Student: What is the target, and where does the nanobody sit on it?

Tutor: It is a bacterial protein containing a peptidase S24/S26A/S26B/S26C domain. The site consists mostly of strands and adjoining loops, with hydrophobic side chains lying among charged ones. Every structure and binding effect here is predicted, and nothing has been measured.

Student: The target sequence is: MSEGSCGNEPFALRVLGDSMSPEFEEGHIIIIDPDGRAVSGAYVLAQMNGEYIFRQLHIENDRYYLKPLNANYPTLEISGFSDIHGVIVQRAGRRRSERKHYD

The starting nanobody is: QVQLVETGGGLVQPGGSLRLSCTASGFTLSSYYMHWVRQAPGKGLEWLSSISRGGGSTSYADSVKGRFTISRDNAKNTLYLQMNSLQPDDTAVYFCAREGGGIEVAGLEYWGQGTQVTVSS

Predicted structure:
């Protein structure tokens, strides 16, 4: 994310690669709510080593994990909510059937 | 200062056409993928179309495919959206957006103020 990426307004990202396949495919547009409630099971945007990734948040025994949906990618442990920059609230694709809202 | 300014909106009857323009300043348009999105009142953002840096690759959401055409004139630092066969459901504020960099996601960053399109009989 460049200038302005950490604001409070929802913003859009385009998915690259397959780390969250099959739920999120390359070319999908996802809408991020920076003020969204990050609960276990939510899809979240996180910053790791200066790069943005998105994953499914898993919270277990007060430990926080970023889980890919593609098994070829590692699950990463994080220290808490400080690495989370927002919650995915919408997906859009080329087809209308690919539109989905996440609560 | 990065700026995107959308123009060309207005009131049109169903079946009509409009051509939107997006003029970029503060950056070189040819270095970036560009997008059109829209937002109807009380609804979420809807991605419509994307175009590669040189214009050689385009993509469209099904809702607009065959009716809308994205194009760019990099020499004029301007992006276009030709909208044909407009319908009331196309009523929205239309924005252009610049795609940023990334590994797993690319941001649709730097939005203009938008231009209103109203399709009404």
């Amino acid at each position: 994310m460049s200038e302005g990426s950490c604001g409070n307004e929802p913003f859009a990202l385009r998915v690259l690669g397959d780390s969250m396949s099959p739920e999120f495919e390359e070319g999908h547009i996802i809408i991020i709510d920076p003020d969204g409630r990050a609960v276990s099971g939510a899809y979240v945007l996180a910053q790791m080593n200066g790069e943005y990734i998105f994953r499914q948040l898993h919270i277990e025994n007060d430990r926080y994990y970023l889980k890919p949906l593609n098994a070829n990618y590692p699950t990463l442990e994080i220290s808490g909510f400080s690495d989370i920059h927002g919650v995915i609230v919408q997906r859009a694709g080329r087809r209308r059937s690919e539109r989905k809202h996440y609560d | 200062q990065v700026q995107l300014v959308e123009t060309g909106g207005g009131l049109v009857q169903p079946g009509g056409s409009l051509r939107l323009s997006c003029t970029a300043s503060g950056f070189t348009l040819s270095s970036y993928y560009m997008h059109w999105v829209r937002q109807a009142p009380g609804k979420g953002l809807e991605w419509l179309s994307s175009i590669s840096r040189g214009g050689g690759s385009t993509s469209y959401a099904d809702s607009v495919k065959g009716r809308f055409t994205i194009s760019r004139d990099n020499a004029k630092n301007t992006l276009y959206l030709q909208m044909n066969s407009l319908q009331p459901d196309d009523t929205a504020v239309y924005f252009c957006a610049r795609e940023g960099g990334g590994i797993e996601v690319a941001g649709l960053e730097y939005w203009g103020q938008g231009t209103q399109v109203t399709v009404s009989s």

How do they meet?

Tutor: Mainly through the binder's CDR3 loop, which forms backbone hydrogen bonds with target Ala12, Arg14 and Leu16. Binder Glu99 also makes a salt bridge with target Arg14, and framework Trp47 rests against target Ile29. Numbering is sequential along each chain, with no antibody scheme. Each variant is compared with the parent sequence, the best design so far.

Student: What does Gly102→Ile do in the binder's CDR3?

Tutor: Gly102 only grazes target Leu16. The variant ranks far worse and is dropped. It has no reliable docked structure, so the cause is uncertain, but the loop may need glycine's small size or backbone freedom here.

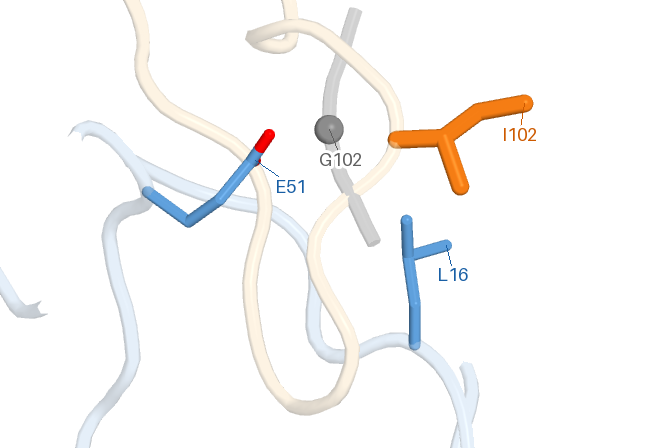
Gly102→Ile is shown near target Leu16 and Glu51, with the old residue gray, the new one orange and target residues blue. In every panel, a dashed line is a polar contact in that particular model; a bond that most other predictions lack is treated as absent in the text.

Student: And Glu104→Ile, in the same loop?

Tutor: Glu104 makes a salt bridge with target Arg55, hydrogen-bonds to target Ser19, lies against target Ile53 and pairs its backbone with target Leu16. The edit is predicted to diminish binding greatly, so glutamate stays. No convincing complex emerges, plausibly because isoleucine cannot replace the carboxylate's polar interactions.

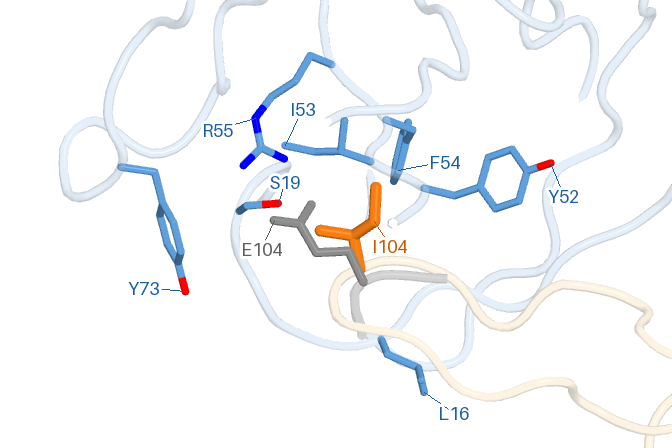
Glu104→Ile is shown with target Leu16, Ser19, Ile53 and Arg55.

Student: What about Tyr33→Arg in CDR1?

Tutor: Tyr33 makes only glancing contact with target Arg14. This variant ranks better and becomes the parent sequence. Binder Arg33 lies against target Arg14, bringing like charges close. Arginines can stack their flat guanidinium groups, and binder Glu99 might offset the repulsion, though that is an inference.

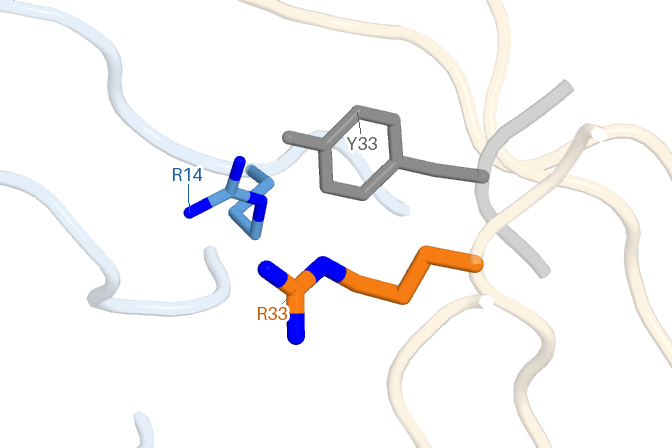
Tyr33→Arg is shown beside target Arg14.

Student: How does Glu104→Arg fare?

Tutor: It replaces the acid that engages target Ser19 and Arg55. The modelled interaction gets much weaker, and the edit is discarded. The binder cannot be placed with confidence; a long, positive side chain probably meets repulsion from target Arg55 where there was attraction.

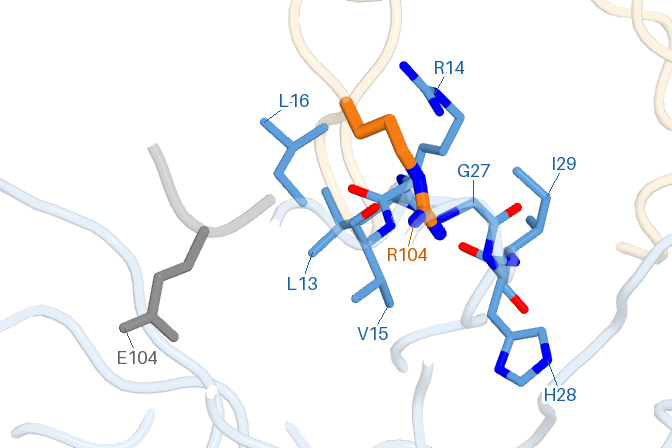
Glu104→Arg is overlaid on the parent's pose, with target residues including Arg14, Leu16, His28 and Ile29.

Student: And Glu104→Ser?

Tutor: Again the outgoing residue is the partner of target Ser19 and Arg55. Serine is far inferior by the score, leaving the parent sequence unchanged. There is no dependable pose. A hydroxyl can form hydrogen bonds, but serine is short and neutral, so polarity alone seems insufficient.

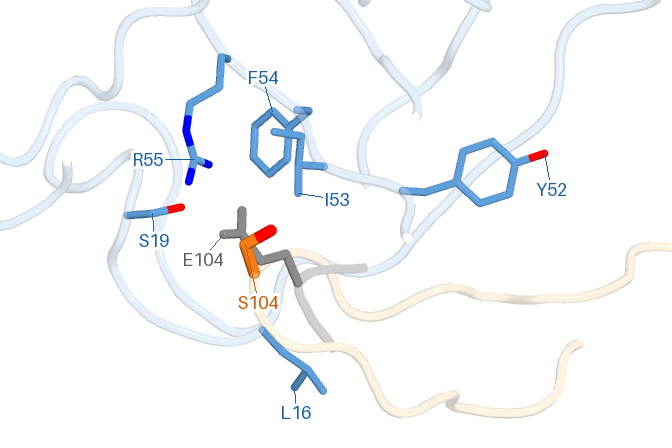
Glu104→Ser is shown with target Ser19, Ile53 and Arg55.

Student: What happens with Ser57→Ala in CDR2?

Tutor: Ser57 has no consistent contact with the target. The variant ranks about the same and is not carried forward. Alanine finds no steady partner either, which suggests the hydroxyl matters little to the interface.

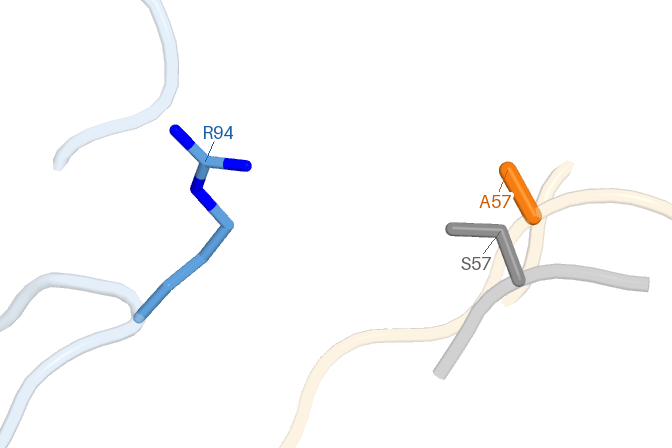
Ser57→Ala is shown with target Arg94.

Student: What does Ala106→Val do in CDR3?

Tutor: Ala106 pairs its backbone with target Arg14 and touches target Leu16. Valine ranks worse, so alanine stays. Val106 keeps those contacts and also presses on target Arg14, but binder Arg33 loses its packing against that residue. The added bulk may crowd this spot.

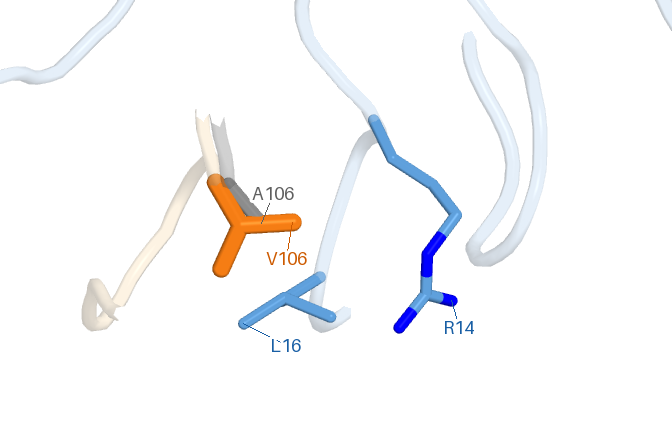
Ala106→Val is shown with target Arg14 and Leu16.

Student: And Ala106→Tyr?

Tutor: This replaces the same small residue beside target Arg14 and Leu16. Predicted binding diminishes sharply, and the edit is set aside. No trustworthy arrangement is found. Taken with valine, this suggests that the larger the side chain, the harder it is to fit while the backbones stay paired.

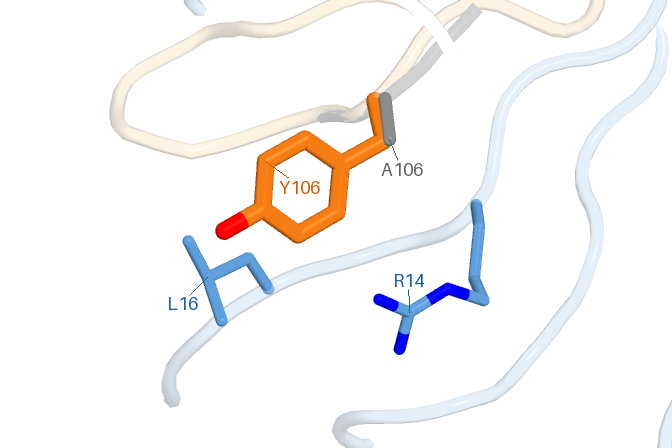
Ala106→Tyr is shown with target Arg14 and Leu16.

Student: What about Thr58→Gln together with Glu104→Leu?

Tutor: Thr58, in CDR2, has no regular target partner, while Glu104 holds target Ser19 and Arg55. The pair ranks far worse, and neither edit is kept. The complex is too uncertain to read. Losing the acid is the likely cause, given the other edits at 104, but the effect of Gln58 is not isolated.

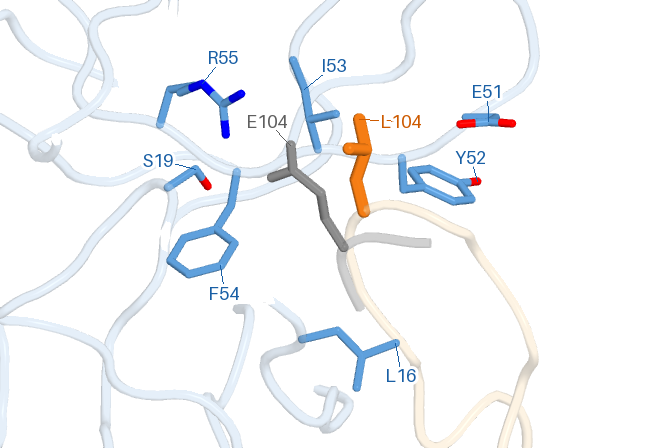
Glu104→Leu is shown with target Leu16, Ser19, Ile53 and Arg55.

Student: How about Glu104→Asp with Gly107→Leu?

Tutor: Glu104 bridges to target Arg55, and Gly107, also in CDR3, just brushes target Ala12 and Leu13. The modelled interaction is essentially unchanged, so the parent sequence stands. Asp104 preserves glutamate's contacts with target Leu16, Ser19, Ile53 and Arg55, while Leu107 reaches target Glu3 and Phe11. A shorter acid appears workable, although the two edits could be masking each other's effects.

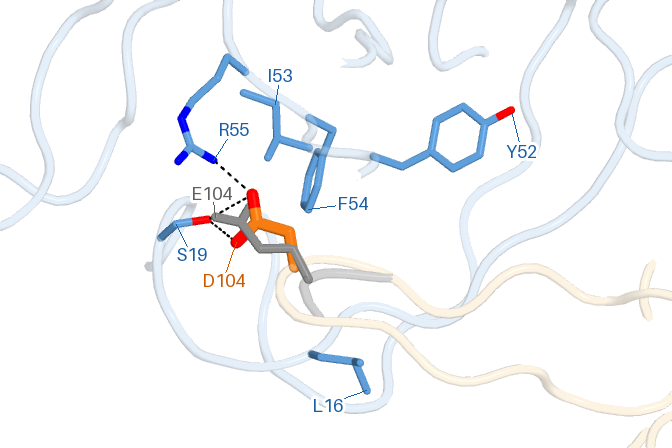
Glu104→Asp is shown with target Leu16, Ser19, Ile53 and Arg55.

Student: And Glu104→Val?

Tutor: The glutamate lies along target Ile53 while bonding to target Ser19 and Arg55. Valine ranks far worse and is rejected. It yields no credible pose. Valine might offer hydrophobic contact, but that apparently cannot make up for the missing carboxylate.

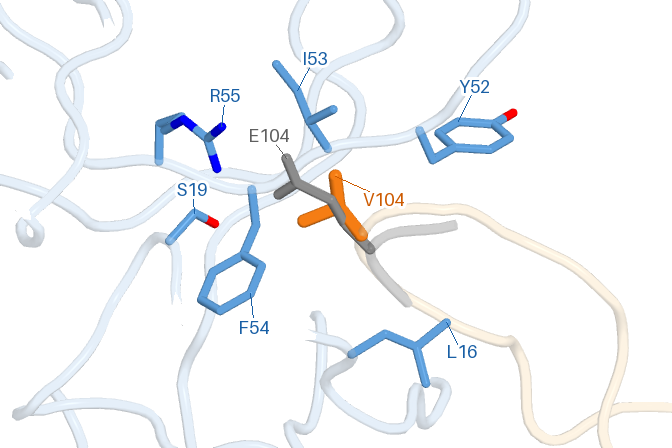
Glu104→Val is shown with target Ser19, Ile53 and Arg55.

Student: What comes of combining Ser59→Phe and Val105→Thr?

Tutor: Ser59, in CDR2, touches target Arg94, and Val105, in CDR3, nestles among target Leu13, Tyr52 and Phe54. Together the edits are predicted to diminish binding greatly, and both are dropped. The binder's placement becomes unreliable. Threonine would put a hydroxyl into a hydrophobic patch, and phenylalanine might crowd target Arg94; either or both could be responsible.

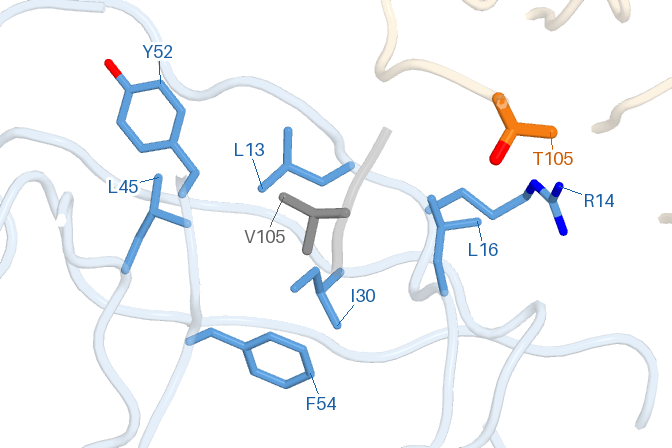
Val105→Thr is overlaid on the parent's pose, with target Leu13, Leu45, Tyr52 and Phe54.

Student: What does Arg33→Ile do?

Tutor: Binder Arg33 rests against target Arg14. Isoleucine is inferior by the score, so arginine remains. Ile33 hardly reaches target Arg14, much like the original tyrosine. Close contact there seems to be worth more than relief from the neighboring like charges.

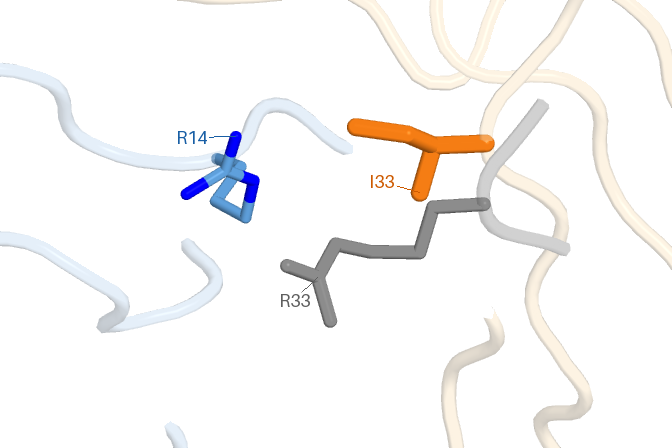
Arg33→Ile is shown beside target Arg14.

Student: And Gly107→Leu alone?

Tutor: Gly107 only skims target Ala12 and Leu13. The edit is predicted to boost binding and joins Arg33 in the parent sequence. Leu107 settles against target Phe11 and Leu13, probably covering hydrophobic surface that glycine leaves open. Since it brings no gain when paired with Asp104, the shorter acid likely carries a cost.

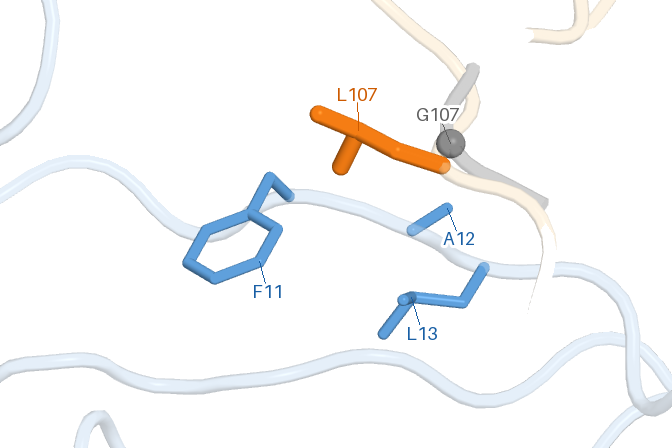
Gly107→Leu is shown with target Phe11, Ala12 and Leu13.

Student: What about Arg53→Ser with Gly101→Pro?

Tutor: Neither binder Arg53 in CDR2 nor Gly101 in CDR3 contacts the target consistently. The modelled interaction gets stronger, and both edits enter the parent sequence. The new residues find no steady partners, and binder Leu108 loses its contact with target Leu13, so contacts do not explain the gain. Proline might stiffen the loop, or removing a positive charge might suit this arginine-rich site, but neither edit can be credited alone.

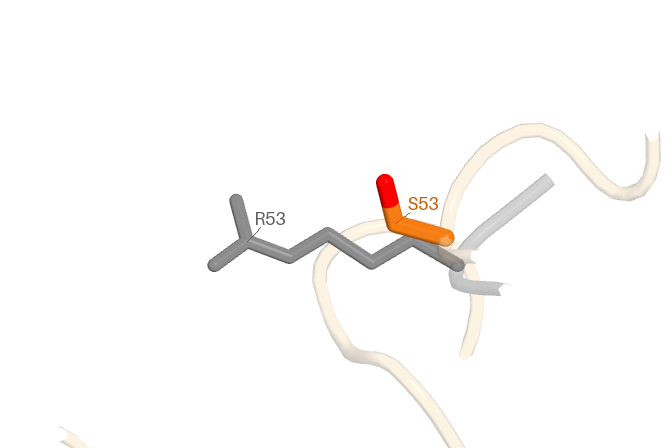
Arg53→Ser is shown, with no target residue near enough to draw.

Student: How does Ile103→Tyr fare in CDR3?

Tutor: Ile103 leans on target Glu51. The variant ranks about level with the parent sequence, which keeps isoleucine. Tyr103 touches the same residue, so the ring and hydroxyl seem to be tolerated without adding anything.

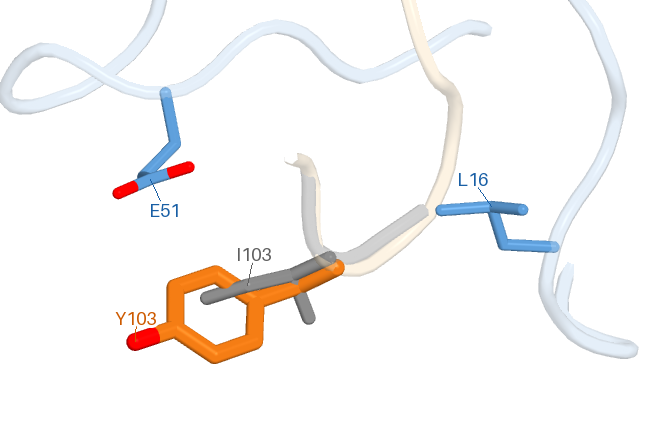
Ile103→Tyr is shown with target Leu16 and Glu51.

Student: What does Ala106→Val do in the present parent sequence?

Tutor: Ala106 still bonds to the backbone of target Arg14 and touches target Leu16. The modelled interaction again gets weaker, and alanine is retained. Valine adds contact with target Arg14, this time without binder Arg33 losing its own. That points toward a poor local fit as the common cause.

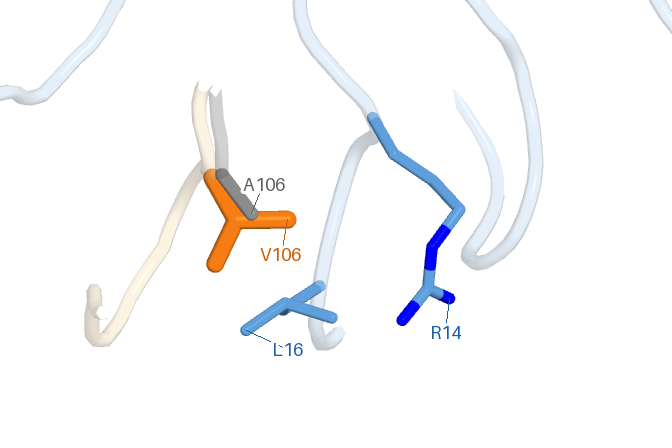
Ala106→Val is shown beside target Arg14 and Leu16.

Student: And Tyr110→Leu, at the end of CDR3?

Tutor: Tyr110 has no persistent target contact. Predicted binding stays about the same, and the edit is not adopted. Leu110 also lacks a steady partner, although binder Leu107, Leu108 and Trp111 gain contacts with target Tyr52, Leu13 and Ala12, respectively. The loop may settle differently with no net benefit.

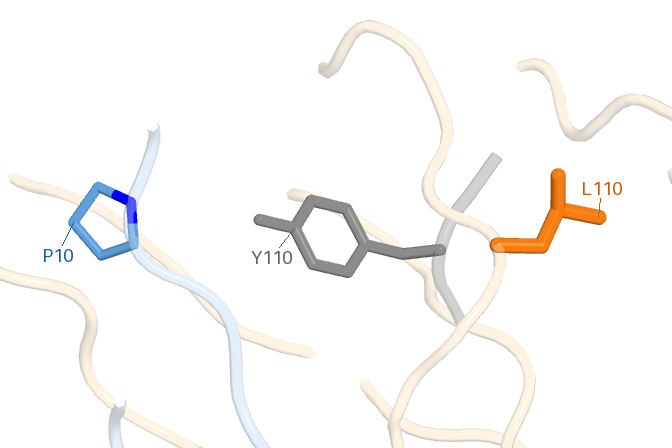
Tyr110→Leu is shown with target Pro10.

Student: What about Val105→Met?

Tutor: Val105 occupies the patch formed by target Leu13, Tyr52 and Phe54. Methionine ranks worse, so valine stays. Met105 meets the same residues, and binder Leu108 regains target Leu13, so the contacts alone give no explanation. Perhaps compact, branched valine fits more snugly than a long, flexible chain.

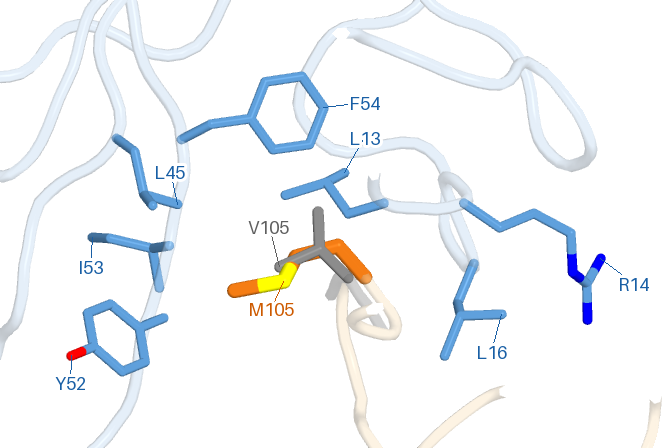
Val105→Met is shown with target Leu13, Leu45, Tyr52 and Phe54.

Student: Which design is best overall?

Tutor: The one carrying Tyr33→Arg, Arg53→Ser, Gly101→Pro and Gly107→Leu. It ranks far better than the start, and its interface is predicted with moderate confidence.

Its sequence is: QVQLVETGGGLVQPGGSLRLSCTASGFTLSSYRMHWVRQAPGKGLEWLSSISSGGGSTSYADSVKGRFTISRDNAKNTLYLQMNSLQPDDTAVYFCAREGPGIEVALLEYWGQGTQVTVSS

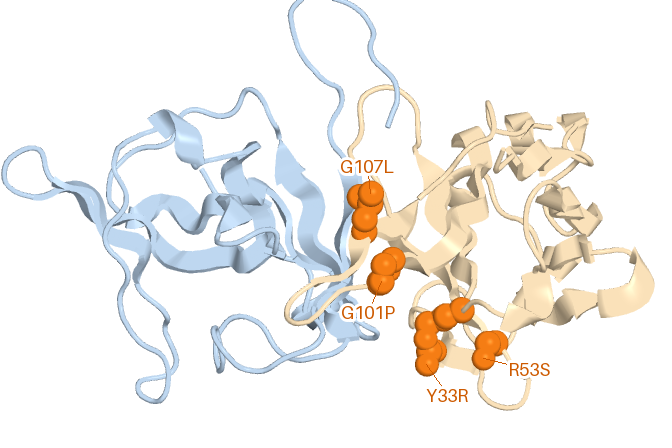
The whole final complex is shown with the target pale blue, the binder pale orange and the side chains that differ from the start as orange spheres.

Student: So what does this target want from a binder?

Tutor: The predictions favor a CDR3 whose backbone, at binder positions 104, 106 and 108, pairs with target Leu16, Arg14 and Ala12. They favor an acid at 104, preferably glutamate, for target Ser19 and Arg55; compact, hydrophobic valine at 105 for target Leu13, Tyr52 and Phe54; small alanine at 106; and leucine at 107 against target Phe11 and Leu13. Around target Arg14, the preferred design has binder Arg33 and Glu99. Binder Ser53 and Pro101 are favored as a pair, for unclear reasons.

The predictions argue against removing or reversing the charge at binder position 104, adding bulk at 102 or 106, and lengthening the side chain at 105. The edits tried at 57, 103 and 110 make little difference, and extra contacts do not by themselves mean stronger predicted binding.